Side-chain edits in a nanobody directed against the endodeoxyribonuclease RusA

The target, crossover junction endodeoxyribonuclease RusA: MRPTVRLQLPYPPSVNSYWRANGHRRFISKEGVAFTKEVDLIVKQSGAKSFGENRVAISVMIHPRSKRKFDLDNTLKAILDALMKAGMYNDDSQIDYIEIARGEAVPKGAAVIHLYDFIGEEHGSTK

The starting nanobody: QVQLQESGGGLVQPGGSLRLSCSASGSSIKNYFFGWYRQALGKQRELVANISLRDHANYIDSVKGRFTISRDNAKNMVYLQMNSLKPEDTAVYFCNAESPEPLPAGGEYNYWGQGTQVTVSS

In silico complex, binder last:
């Protein structure tokens, strides 16, 4: 079992801002490309090794830009896609556990994520 | 800033039990990611168990079913219940915490205790 990987990412674009349409075709927006490049740099600078083909768990704390309400799940797709493109794992199908929570608002926002091995056992062994 | 202090280590016979405690001060641990690590003499430090902010726990195969990681956010404590102890479990045990809070460049997010010795010997 490897040590947990912690990454601090910029605030992700929403799912509506990540994709753009041109007629009947969809592509990654300018905002989506910029986010993906920034995540790639963060991953490379961290020195974190890929999980390869191992099963992965992810814990996400989203820190919004302001106290205004937003849909928490709108941020997840960009994060998962950017981490895959940065080489943390090969395929989204490797992710067997996801948790996501809202943290305190901070200037410009942020996403603090933890990646770790998924071992396929009970959550918390005491009740 | 979080400070961690482990306790509960000691000498125990094979088959015995110990409960390690990690006391956190300086900040609430409510959303922190925790791990228990151990280092046997002449070995590299290894992750034994971890627990996420939502209490998702994982264990290495050699301790699965014998060890239980848990937390009590109200008491600012993290625990490792160790049952059916074996001589192979002899090591210094360390508590590790990682903050989910965003930090400026160079900010501290990763905290370690000083360790507690566990010795399993007949």
């Amino acid at each position: 079992m490897r040590p947990t990987v912690r990454l601090q990412l910029p605030y992700p674009p929403s799912v509506n801002s990540y994709w753009r349409a041109n007629g009947h075709r969809r592509f990654i927006s300018k905002e989506g490309v910029a986010f993906t490049k920034e995540v790639d740099l963060i991953v490379k600078q961290s020195g974190a090794k890929s999980f390869g083909e191992n099963r992965v768990a992810i814990s996400v704390m989203i820190h919004p830009r302001s106290k205004r309400k937003f849909d928490l799940d709108n941020t997840l797709k960009a994060i998962l896609d950017a981490l895959m493109k940065a080489g943390m794992y090969n395929d989204d199908s490797q992710i067997d556990y996801i948790e996501i929570a809202r943290g305190e608002a901070v200037p410009k926002g942020a996403a603090v994520i933890h990646l770790y091995d998924f071992i396929g056992e009970e959550h918390g062994s005491t009740k | 800033q979080v400070q961690l202090q482990e306790s509960g280590g000691g000498l125990v016979q094979p088959g015995g039990s110990l409960r390690l405690s990690c006391s956190a001060s300086g900040s609430s641990i409510k959303n922190y990611f925790f791990g228990w690590y151990r280092q046997a003499l002449g070995k590299q430090r290894e992750l034994v168990a971890n627990i996420s902010l939502r209490d998702h726990a994982n264990y290495i195969d050699s301790v699965k079913g014998r060890f239980t990681i848990s937390r009590d956010n109200a008491k600012n404590m993290v625990y490792l219940q160790m049952n059916s102890l074996k001589p192979e479990d002899t090591a210094v045990y360390f508590c590790n915490a990682e903050s989910p809070e965003p930090l400026p460049a160079g900010g501290e997010y990763n905290y370690w205790g000083q360790g507690t010795q566990v010795t399993v010997s007949s």

The site is a face of target strands, including R6, M61, H114 and Y116, bordered by loops near the chain termini. The binder's CDR1 lies over the strands, CDR2 sits beside target Y97 and F118, and CDR3 runs along target R6 and Q8. Numbering is sequential along each chain, with no antibody scheme applied. All structures here are computed, so every effect on binding is a prediction and not a measurement. Each variant is compared with the template, the best design so far, and edits always refer to the binder.

1. H56F replaces a CDR2 histidine that rests against target Y97, Y116 and F118 and hydrogen-bonds to Y116. When it is introduced, the predicted complex is about as tight as before. Phenylalanine keeps these aromatic neighbours but cannot form the bond, so nonpolar contact may offset the loss. The template stands.

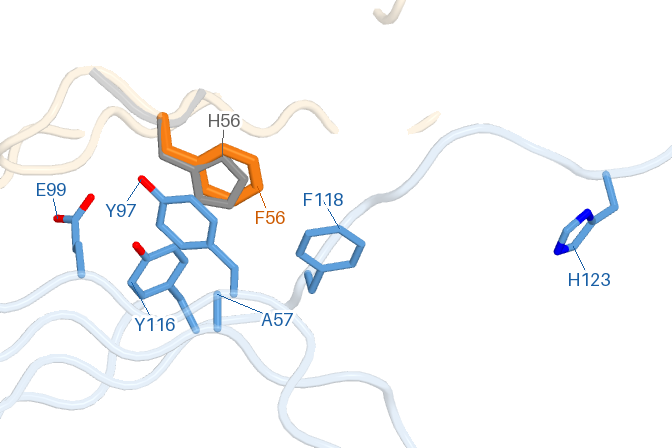
H56F near target Y97, Y116 and F118, with the old side chain in gray, the new one in orange and target residues in blue. Dashes in these pictures mark polar contacts in a single prediction; only those that persist from model to model count as bonds in the text.

2. P102V alters a CDR3 proline nestled among target Q8, H63, V106, A110 and V112. Introducing it brings no real shift in predicted binding. Valine loses Q8 and V112 but retains the rest, suggesting that another small nonpolar residue suffices. Proline stays.

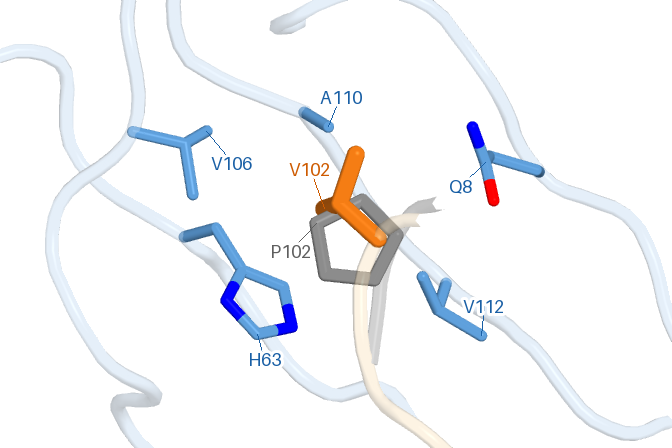
P102V among target Q8, H63, V106, A110 and V112.

3. F33L removes a CDR1 ring lying across target T4, S59, H114 and Y116. With the template as the baseline, it leaves computed affinity roughly level. Leucine reaches only H114 and Y116, and binder H56 loses its hold on Y116. The ring's wider reach seems dispensable, but the edit is not kept.

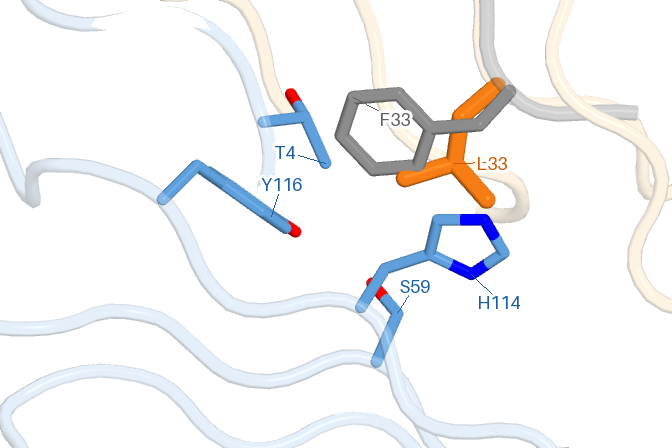
F33L with target T4, S59, H114 and Y116.

4. Consider P100F, at a CDR3 proline that touches target M61 and bonds through its backbone to target H63. Relative to the template, predicted affinity is raised. Phenylalanine preserves both interactions and extends to target S59, V112 and H114, probably covering strand surface that proline leaves exposed. Although binder H56 loses its hydrogen bond to target Y116, this variant becomes the template.

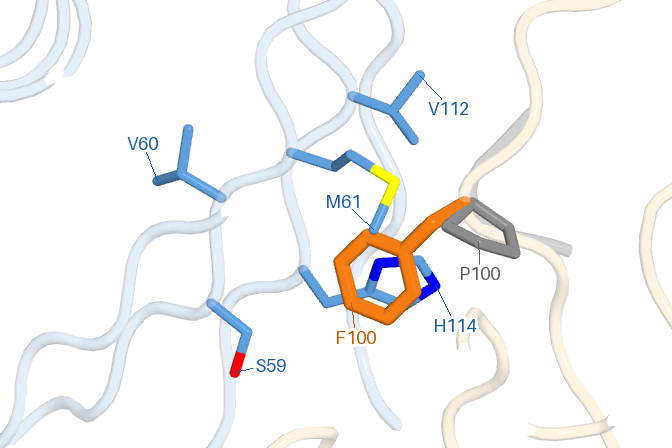
P100F with target S59, V60, M61, V112 and H114.

5. H56F is now made alongside binder F100, where the histidine lies against target Y97, Y116 and F118 without a hydrogen bond. With this edit, affinity is expected to increase. Phenylalanine meets the same residues, while binder R54 loses a bond to the backbone of target I100. Unlike in variant 1, the histidine has no bond to surrender, which may let a less polar ring come out ahead. The edit is carried forward.

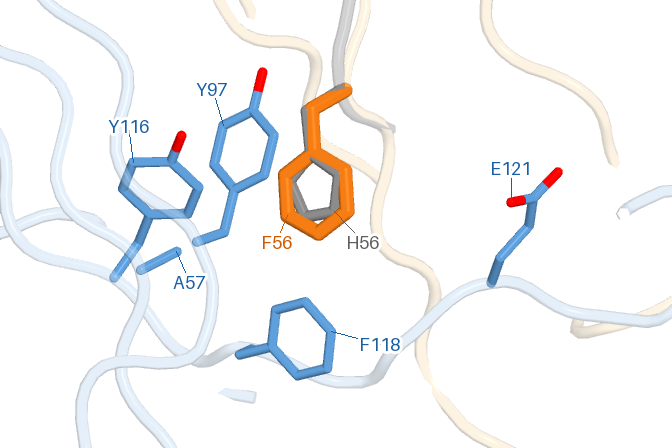
H56F beside target A57, Y97, Y116 and F118.

6. D55S and L103V come together. In CDR2, D55 has no lasting target contact, while in CDR3, L103 bonds through its backbone to target Q8. When both are introduced, the modelled complex is tighter. S55 likewise stays clear of the target, and V103 keeps the backbone bond. Binder R54 regains its bond to target I100 and binder P102 settles against target Q8, though binder E98 leaves target H114. The benefit may be indirect, through loop positioning, and cannot be assigned to either edit alone. Both enter the template.

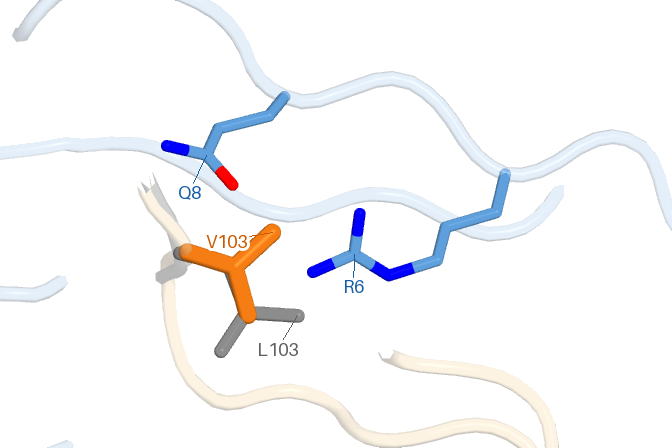
L103V next to target R6 and Q8.

7. E101K reverses the charge of a CDR3 residue whose backbone bonds to target R6. Introducing it produces little change in computed binding. The bond survives, although binder N31 parts from target M61. A main-chain interaction plausibly explains the indifference to charge, even near an arginine. Glutamate is retained.

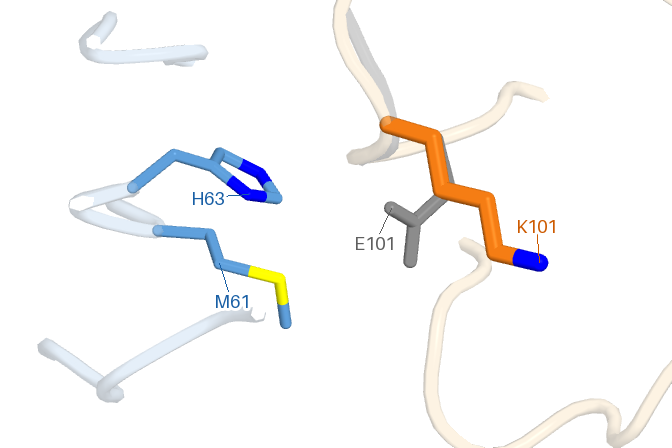
E101K with target M61 and H63.

8. Y59F removes the hydroxyl from a CDR2 tyrosine that leans on target H123. Against the template, it holds predicted affinity near baseline. Phenylalanine gives up H123 and only grazes target M1 and I119, so the original contact probably contributes little. The template is unchanged.

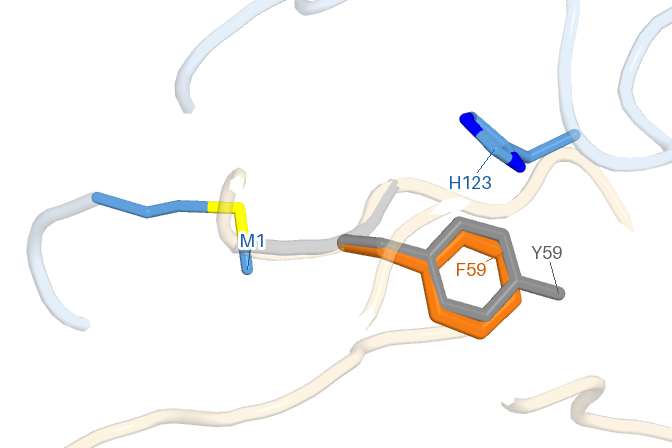
Y59F near target M1 and H123.

9. Consider F56L, which exchanges the ring set against target Y97, Y116 and F118 for an aliphatic side chain. Modelled affinity is neither clearly raised nor lowered. Leucine touches the same residues, implying that this patch does not require an aromatic partner. Phenylalanine remains.

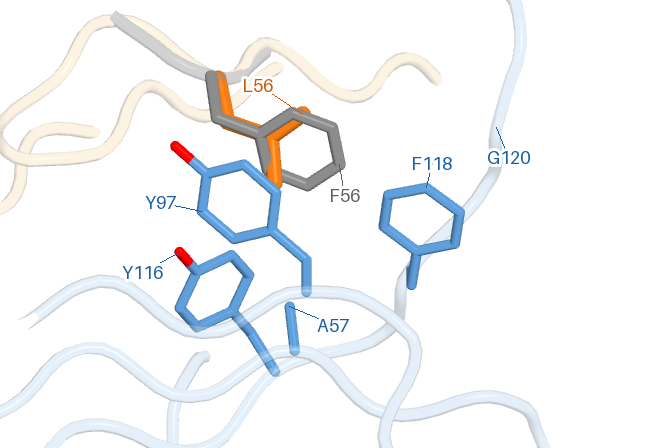
F56L against target Y97, Y116 and F118.

10. Y59V and S99T replace the tyrosine beside target H123 and a CDR3 serine whose backbone bonds to target R6. With this pair, affinity is expected to stay put. V59 merely brushes target M1 and I119, and T99 preserves the bond. Binder R54 loses bonds to target E99 and I100, and binder F100 loses target V112. The contacts do not explain why these losses cost so little. Neither edit is kept.

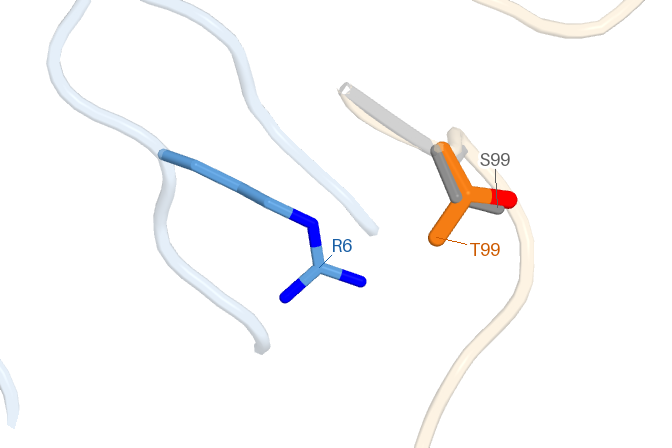
S99T beside target R6.

11. N58F replaces a CDR2 asparagine that contacts target M1 and I119 and hydrogen-bonds to the backbone of target D117 and I119. When it is introduced, the predicted complex is weaker. Phenylalanine keeps M1 and I119 as neighbours and adds target Y116, but forms neither bond. Extra nonpolar contact apparently cannot repay leaving those backbone groups without their partner. Asparagine stays.

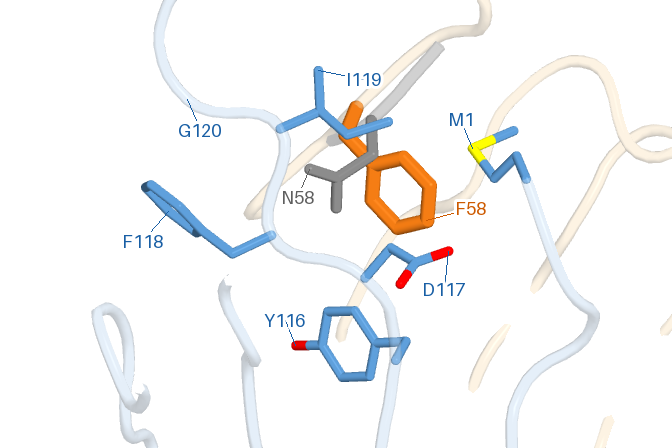
N58F with target M1, Y116, D117 and I119.

12. F34L changes a CDR1 residue with no persistent target contact, while F56H restores histidine beside target Y97, Y116 and F118. Introducing both yields no clear shift in predicted binding. L34 remains out of contact, and H56 touches only Y97 and F118. Binder E98 gains a bond to target T4, while binder R54 loses its bond to target I100. The second edit and the altered template complicate comparison with variant 5, but phenylalanine's advantage seems to depend on context. The pair is set aside.

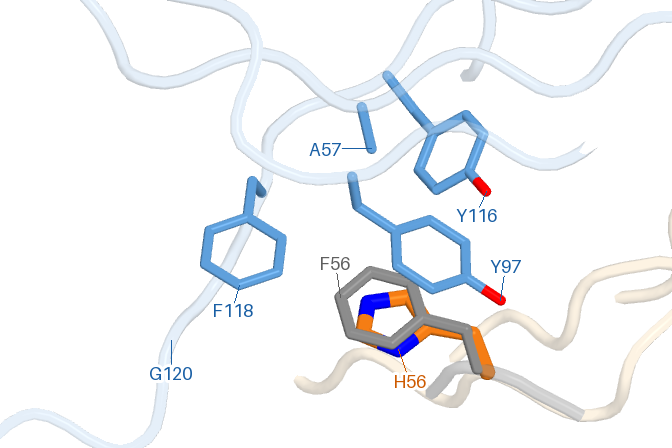
F56H near target Y97, Y116 and F118.

13. N31V and N50I replace a CDR1 asparagine resting on target M61 and a CDR2 asparagine that only skims target M1, T4 and Y116. Relative to the template, they leave computed affinity much the same. V31 keeps M61, and I50 settles onto Y116. Elsewhere, binder L53 reaches target M61, binder Y59 reaches target E122 and binder E98 bonds to target T4, but binder N58 loses its bond to target I119. Gains and losses may cancel, and the template stands.

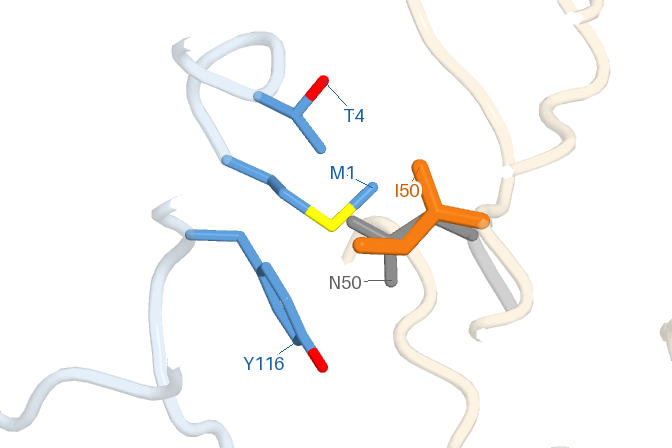
N50I with target M1, T4 and Y116.

14. Consider N50D with F56D, which place carboxylates at the asparagine skimming target M1, T4 and Y116 and at the ring against target Y97, Y116 and F118. Predicted affinity is sharply lowered. D50 makes no lasting contact, and D56 touches Y97 and bonds to Y116 but abandons F118. Binder N58 loses target M1 and its bond to I119, and binder F33 loses target T4, although binder E98 re-engages target R6 and H114. Stripping water from charged groups beside an aromatic patch is probably costly, but neither edit is tested alone. Both are discarded.

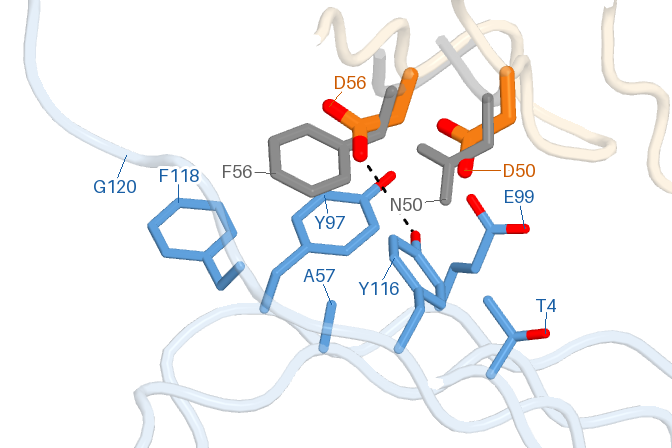
F56D and N50D with target T4, Y97, Y116 and F118.

15. F33D puts a carboxylate in place of the ring covering target T4, H114 and Y116. With this edit, affinity is expected to remain about the same. Aspartate loses T4 but contacts and hydrogen-bonds to both H114 and Y116. Binder F56 shifts from target Y116 to A57, binder S99 gains a backbone bond to target H114, and binder R54 loses its bond to target I100. Polar bonds may substitute for ring contact here. The edit is not adopted.

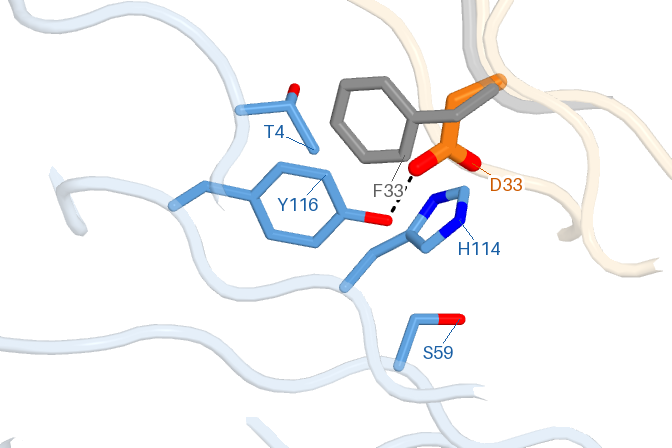
F33D with target T4, S59, H114 and Y116.

The best design overall is variant 6, carrying D55S, H56F, P100F and L103V. It has a confidently modelled interface and is predicted to bind far better than the starting nanobody.

Its sequence: QVQLQESGGGLVQPGGSLRLSCSASGSSIKNYFFGWYRQALGKQRELVANISLRSFANYIDSVKGRFTISRDNAKNMVYLQMNSLKPEDTAVYFCNAESFEPVPAGGEYNYWGQGTQVTVSS

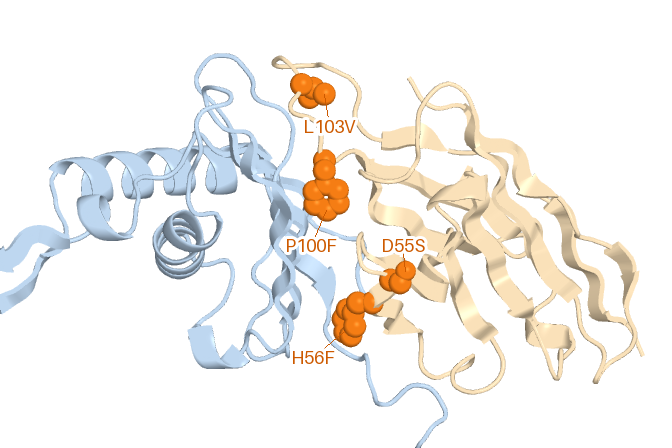
The whole final complex, with the target in pale blue, the binder in pale orange and side chains that differ from the start as orange spheres.

The predictions favor a large hydrophobic side chain at binder position 100, spanning target M61, V112 and H114, and an uncharged one at 56 against target Y97, Y116 and F118. Phenylalanine serves at both, with leucine comparable at 56. At binder position 58 they favor asparagine, whose amide can bond to the backbone of target D117 and I119. S55 and V103 are supported only as a pair.

Binder positions 99, 101 and 103 grip target R6 and Q8 through backbone bonds that survive the side chains tried. Position 102 accepts proline or valine, and position 33 accepts either nonpolar contact or hydrogen bonding with target H114 and Y116. The predictions argue against trading the amide at binder position 58 for a hydrophobic ring, and most strongly against placing aspartates at 50 and 56 together.